Client: My target is a single-stranded DNA-binding protein from Trichomonascaceae: MLKTFARSFSSTSKRADLAKFTAIGRIGSDIEISTSKNNVQYVRYPLAVQTTKSETSWFNITVFDERAIDFMSQYLNRGSTVYVEADASMSNYTSTAGENRHSLQLVQSTISPIIYRNKREDVEGEANAEA

The starting minibinder is: QAAAFLPAASFNYGPGGQLMYLIARAYRQLRDPADRRRALRVLERMVERRRREMSPEEFRRFRRDMQRAFRALRRAYGDRALAPFLAVMRRLNQ

Modelled complex:
Amino acid sequence: MLKTFARSFSSTSKRADLAKFTAIGRIGSDIEISTSKNNVQYVRYPLAVQTTKSETSWFNITVFDERAIDFMSQYLNRGSTVYVEADASMSNYTSTAGENRHSLQLVQSTISPIIYRNKREDVEGEANAEA
Amino acid sequence: QAAAFLPAASFNYGPGGQLMYLIARAYRQLRDPADRRRALRVLERMVERRRREMSPEEFRRFRRDMQRAFRALRRAYGDRALAPFLAVMRRLNQ
């Protein structure tokens, strides 16, 4: 089993499959840490991306990386503009009504702030940095 | 004008081209010089990260795709509009 996966993963010349989400957008909620039923901490936040002149698309981003969670909790707020990379996949499930549903799953791999936005921290000289 | 929208031709440029295109579009819409500097720093940091994470062959392709995107953006928007990116592109080639 392990050798089979190792050979599959030596596919640097295989460029058939790549599902990455890349965007610059605004964080749409306060950053709150949640706990899964497996006791794994995560953050799930909406990212607002203007996709046309008149339309904004909303993407739900999930963060498991502890360093990213710590950074986001301390320094990023609703309205911050960020560059985000995420691994994209589709989760398929059957709704309570029996309908097949498809949900885009976006697991953050990178975040880099461009605009820090915090109305409480708009006072200079008071960089007592409660986020 | 979609500040962070993925361009219709993103597959023509690959991941390196997509990064270049996304940052350049955001930069053109930003007005605050500090925000503009941070956008350029994001580009620098992502390139540096890719150099460390990719094989030499993968990084050469990534770099080539970024260069293609940069040239296309200069043709579309003019040399002056893309002048802020010249330092990053020179470091990319080192």

How does it sit?

Consultant: The structures and binding effects described here all come from computational prediction, not from experiments. Two binder helices lie across the target's strands. On helix 1, L19 rests on target Y83, and L22 on target T22 and I24. Loop residue L30 and helix 2's D35 meet target I115.

Further along helix 2, R38 hydrogen-bonds to the backbone of target I114 and lies against I114 and Y116. V42 touches target Y83 and S112, and M46 touches target Y83 and T110. R49 hydrogen-bonds to target T110, while R50 forms a salt bridge with target E85. This design is our baseline until a step improves on it.

Client: What do the binder mutations L6I, V42I and E58L do?

Consultant: Only V42 has steady partners, target Y83 and S112. Predicted binding is essentially unchanged, so the mutations are not kept. The longer I42 also reaches target I114, but the binder shifts and R38 stops packing there, possibly an even trade.

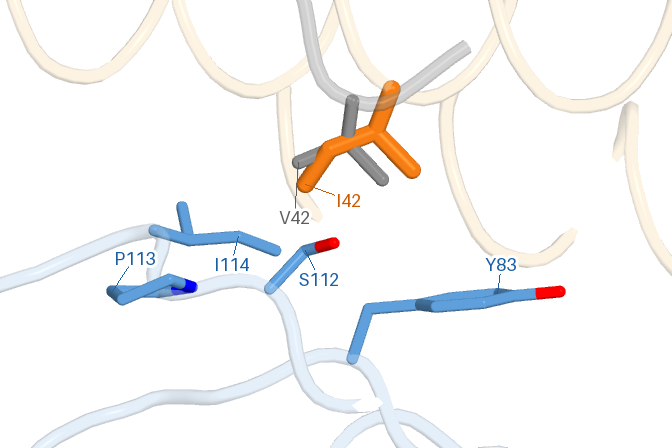
V42I beside target Y83, S112 and I114, with the old side chain gray, the new one orange and target residues blue. Each close-up shows one of several predicted models, with close polar atoms joined by dashes; only those that persist from model to model count as bonds in the text.

Client: What about A4G, L22F and L30S?

Consultant: L22 covers target T22 and I24, and L30 meets target I115. The step is predicted to be harmful. No reliable placement emerges, so explanations are tentative: phenylalanine may crowd its site, and serine offers little nonpolar surface.

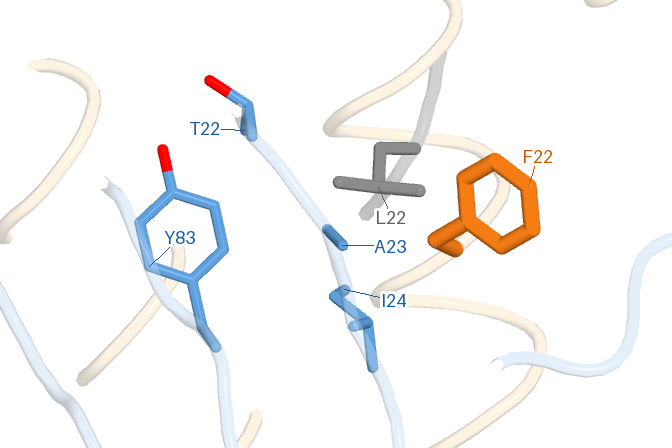
L22F near target T22, I24 and Y83.

Client: And A4G, L30R and R38N?

Consultant: L30 touches target I115, while R38 bonds to the neighbouring target backbone. This is a poorer predicted binder. Its position is uncertain, but asparagine may be too short for that bond, and arginine may suit the nonpolar I115 less well.

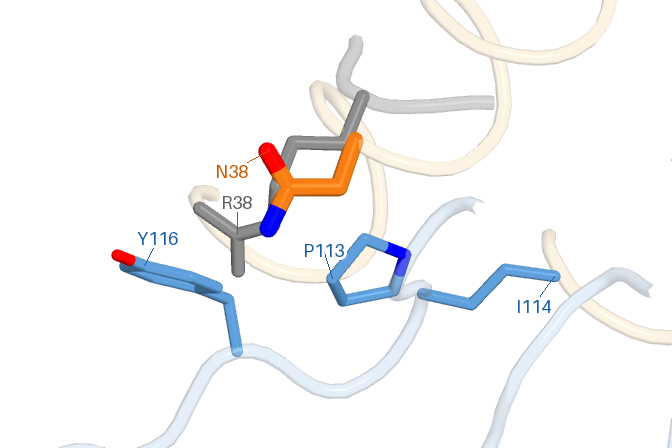
R38N near target I114 and Y116.

Client: How do P15I, I23L and E58Q fare?

Consultant: In helix 1, P15 grazes target L18, and I23 grazes target I24 and Y83. The step is predicted to be harmless, without displacing the baseline. The binder shifts and L23 settles more fully against both partners, apparently too little to matter.

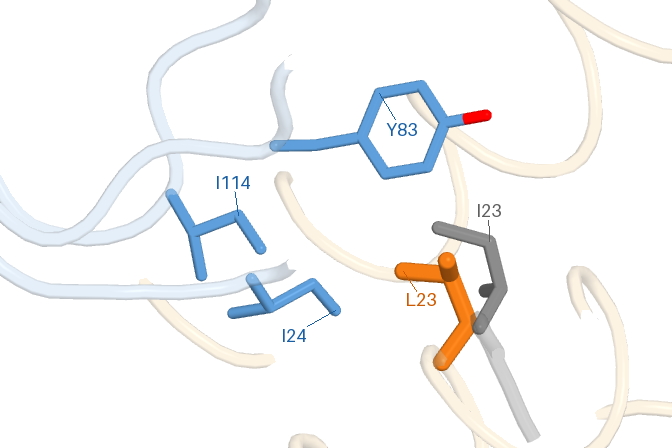
I23L beside target I24, Y83 and I114.

Client: What happens with A2I, L6V and R50L?

Consultant: A2 brushes target Q50, L6 has no steady partner, and R50 pairs with target E85. Predicted binding is sharply reduced. No dependable arrangement results, and leucine's inability to form the salt bridge is a plausible cause.

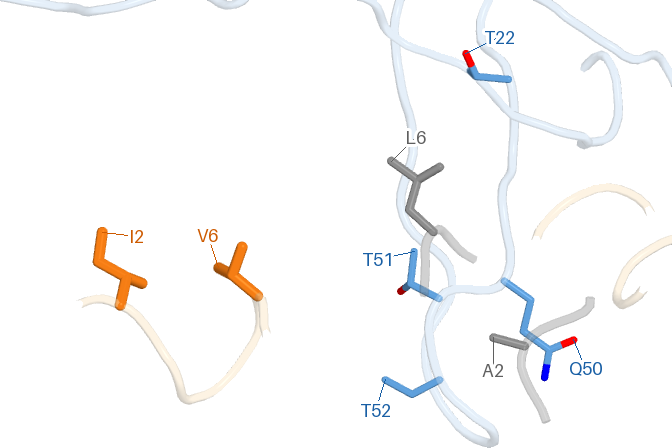
A2I and L6V, overlaid on the baseline pose, near target Q50 and T52.

Client: And F5N, L6M and R38K?

Consultant: F5 skims target Q50, while R38 holds target I114 and Y116. The variant underperforms in silico. The binder moves, N5 makes no steady contact, and K38 only grazes those partners, without the backbone bond. Positive charge alone seems insufficient here.

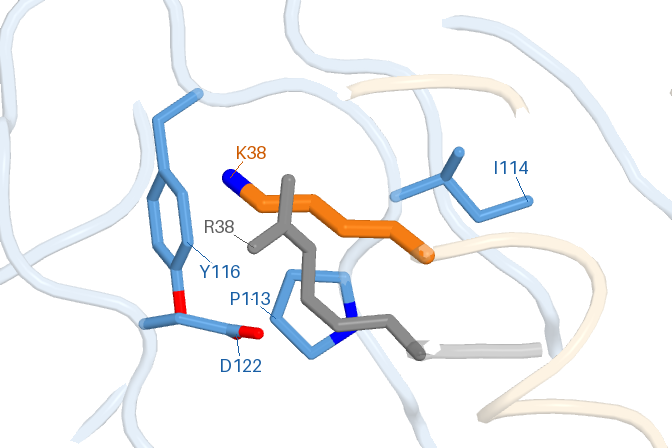
R38K beside target I114, Y116 and D122.

Client: What of A4G, I23K and R49M?

Consultant: I23 lies near target I24 and Y83, and R49 bonds to target T110. These mutations are predicted to weaken binding greatly. The new contacts are uncertain, but lysine would bring charge into a hydrophobic patch, and methionine lacks arginine's hydrogen-bond donors.

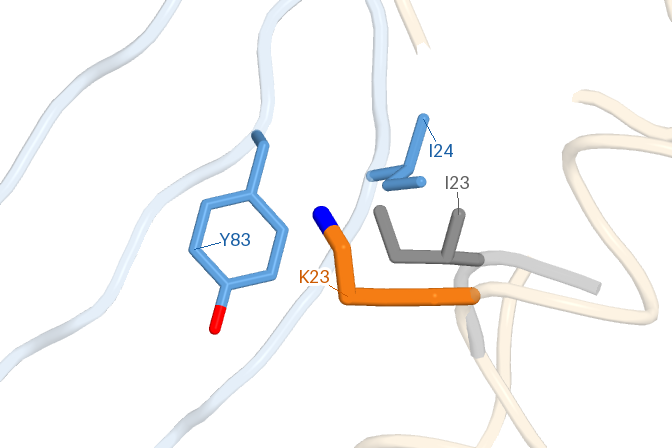
I23K, overlaid on the baseline pose, near target I24 and Y83.

Client: Suppose R38A, R49L and R50D come together?

Consultant: These helix 2 arginines engage target I114, T110 and E85, respectively. Replacing them is predicted to be very harmful. The binder finds no clear seat, probably because their polar bonds go and aspartate would repel target E85.

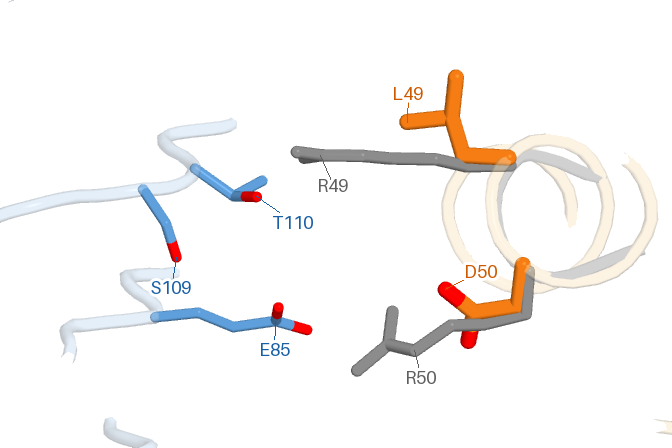
R49L and R50D, overlaid on the baseline pose, near target E85 and T110.

Client: How about A2Q, M46W and R50E?

Consultant: A2 brushes target Q50, M46 lies on target Y83 and T110, and R50 pairs with target E85. Predicted binding is reduced. Without a trustworthy placement, tryptophan's bulk and glutamate's reversed charge both remain suspects.

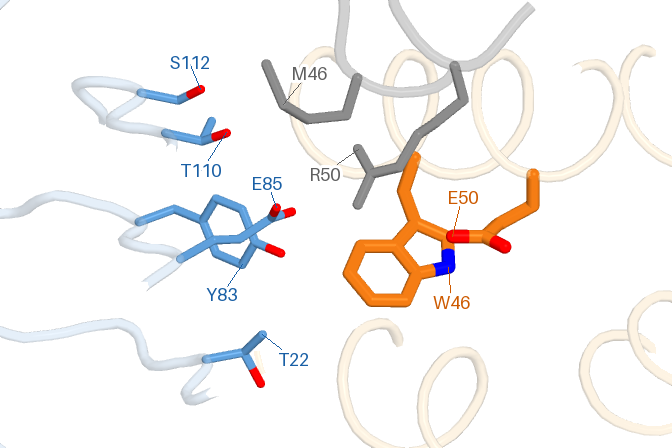
M46W and R50E near target Y83, E85 and T110.

Client: And P15L, A26G and R38K?

Consultant: P15 and A26 lightly touch target L18 and I24, respectively, and R38 bonds to target I114. The result is a poorer predicted binder, with no settled position. Lysine again may fall short, though glycine could also loosen helix 1.

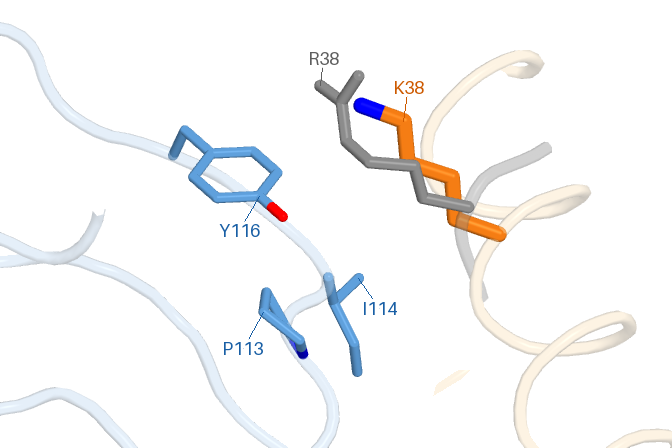
R38K near target P113, I114 and Y116.

Client: What follows from A4P, R38D and A39I?

Consultant: A39 just reaches target I114, where R38 bonds. This variant underperforms badly in silico. Its contacts cannot be trusted, but aspartate's side chain cannot donate arginine's hydrogen bond, which probably contributes.

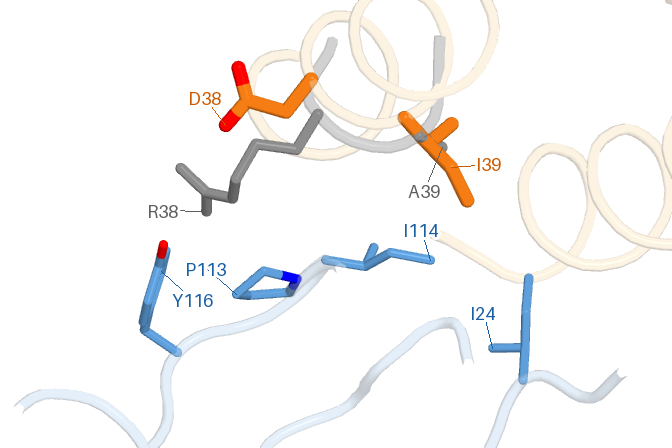
R38D and A39I, overlaid on the baseline pose, near target I114 and Y116.

Client: And from A4Y, D35V and R38L?

Consultant: D35 rests on target I115, and R38 on target I114 and Y116. Predicted binding is greatly reduced, leaving no convincing arrangement. Nonpolar surface seems no substitute for arginine's polar tip, though the other mutations may share the blame.

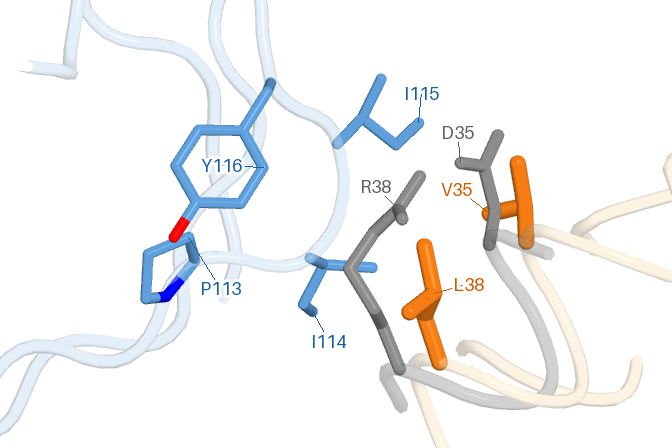
R38L and D35V near target I114, I115 and Y116.

Client: What do Q18M, D35A and R49Y do?

Consultant: Q18 grazes target T22, D35 meets target I115, and R49 bonds to target T110. The step is predicted to weaken binding, so the starting design remains the baseline. The placement is unclear; alanine may lose packing, or tyrosine may fit poorly.

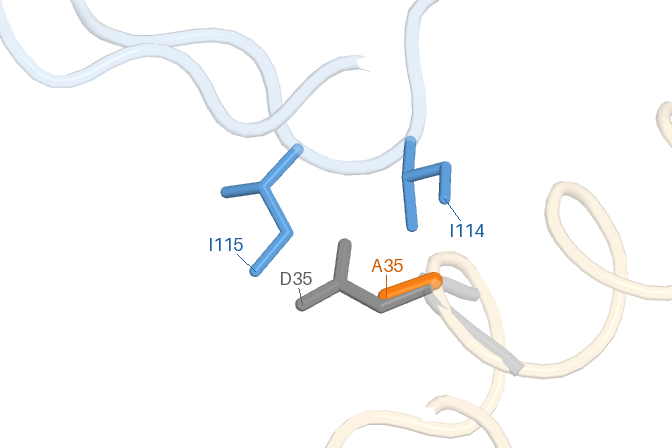
D35A beside target I114 and I115.

Client: How about I23F, A26L and A39V?

Consultant: All make only glancing contact: I23 with target I24 and Y83, A26 with target I24, and A39 with target I114. Predicted binding is improved, and this becomes the baseline. F23 and L26 both press on target I24 and I114, and L26 also reaches target T81, while V39 remains marginal. As the binder shifts, V42 leaves target Y83 and S112, and M46 leaves target T110. Fuller coverage of the hydrophobic patch probably outweighs those losses, though no single mutation can be credited.

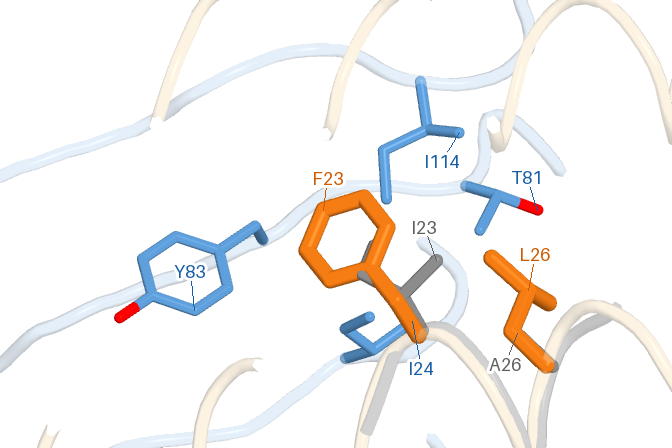
I23F and A26L near target I24, T81 and I114, with the old binder overlaid on the new pose.

Client: What about L19M, L26D and R68S?

Consultant: L19 sits on target Y83, L26 covers target I24, T81 and I114, and R68 has no steady partner. This is a much poorer predicted binder than the new baseline. It has no reliable placement, plausibly because burying aspartate between isoleucines is costly.

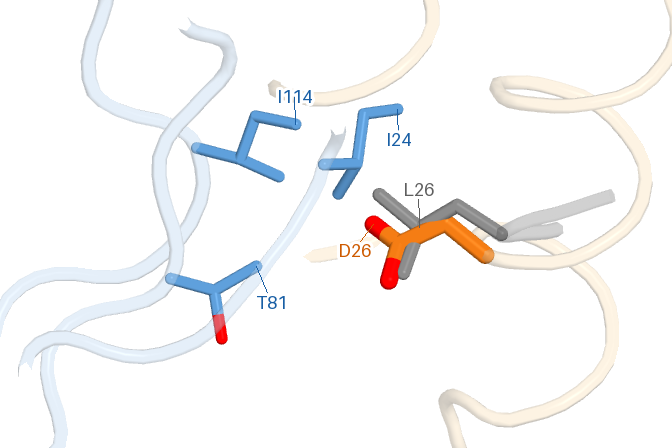
L26D near target I24, T81 and I114.

Client: And Q18R, M46V and F70Y?

Consultant: In this baseline, M46 touches target Y83 and S112, while Q18 and F70 lack steady partners. The variant strongly outperforms it in silico and becomes the baseline. R18 hydrogen-bonds to both the backbone and side chain of target T22. V46 keeps target Y83, and Y70 stays out of contact. R49 also gains a salt bridge with target E85 and packing against target T110. Arginine's reach probably anchors helix 1, and the smaller valine may give R49 room, but their effects cannot be separated.

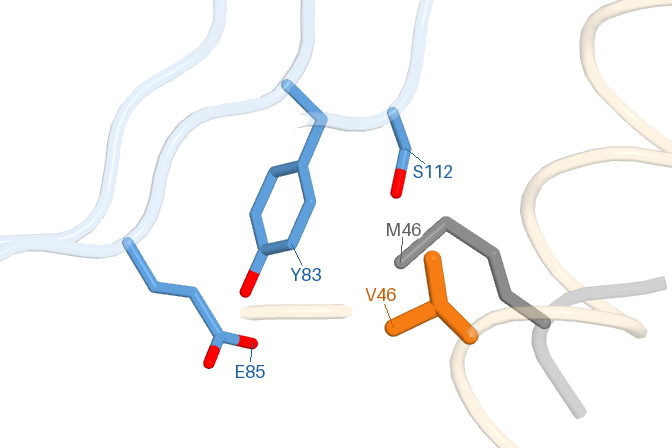
M46V beside target Y83, E85 and S112.

Client: What happens with R18M, L22F and L30W?

Consultant: R18 bonds to target T22, L22 nestles among target T22, A23, I24 and Y83, and L30 meets target I115. The step is predicted to be very harmful and is not kept. The contacts are uncertain, but methionine cannot reproduce R18's bonds, and the aromatic rings may be too bulky.

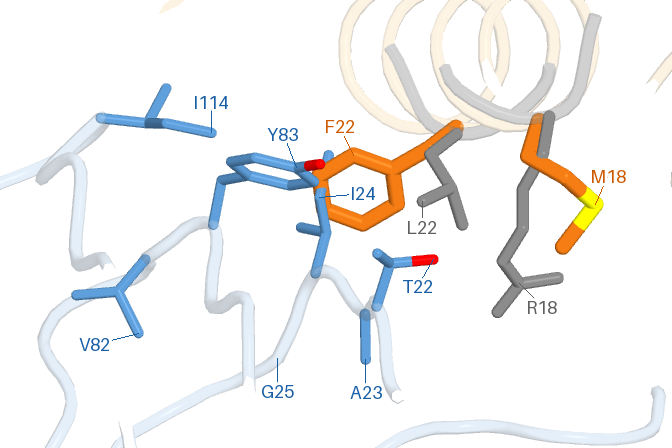
L22F and R18M, overlaid on the baseline pose, near target T22, I24 and Y83.

Client: Which design is best overall?

Consultant: The one carrying I23F, A26L, A39V, Q18R, M46V and F70Y, a far better predicted binder than the start, with a confidently modelled interface: QAAAFLPAASFNYGPGGRLMYLFARLYRQLRDPADRRRVLRVLERVVERRRREMSPEEFRRFRRDMQRAYRALRRAYGDRALAPFLAVMRRLNQ

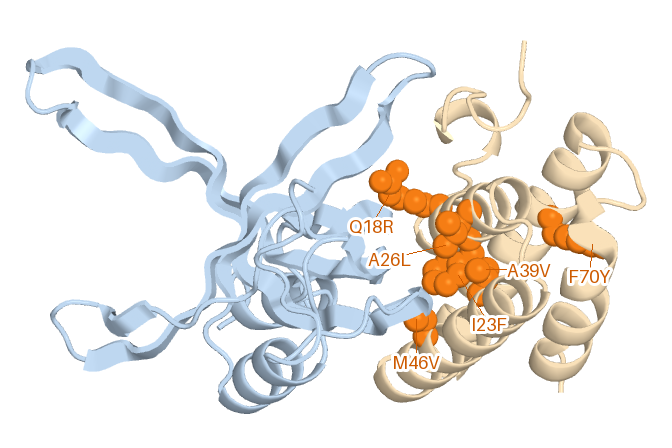
The final complex, with the target pale blue, the binder pale orange and side chains that differ from the start as orange spheres.

Client: So what does this target want?

Consultant: The predictions favor a hydrophobic centre over target I24, Y83 and I114, supplied by binder L19, L22, F23, L26, V42 and V46, with L30 and D35 against target I115. Around it they favor arginines: R18 bonding to target T22, R38 to the backbone of target I114, and R49 and R50 pairing with target E85. At the edge, binder F5 packs against target Q50, T52 and K53, and R25 bonds to the backbone of target Q50.

They argue against replacing R38, even with lysine, putting charge at binder positions 23 or 26, or placing an acid opposite target E85. Aromatic bulk appears welcome at binder position 23 but doubtful at 22, 30 and 46. Because the mutations come in groups, each of these preferences is an inference.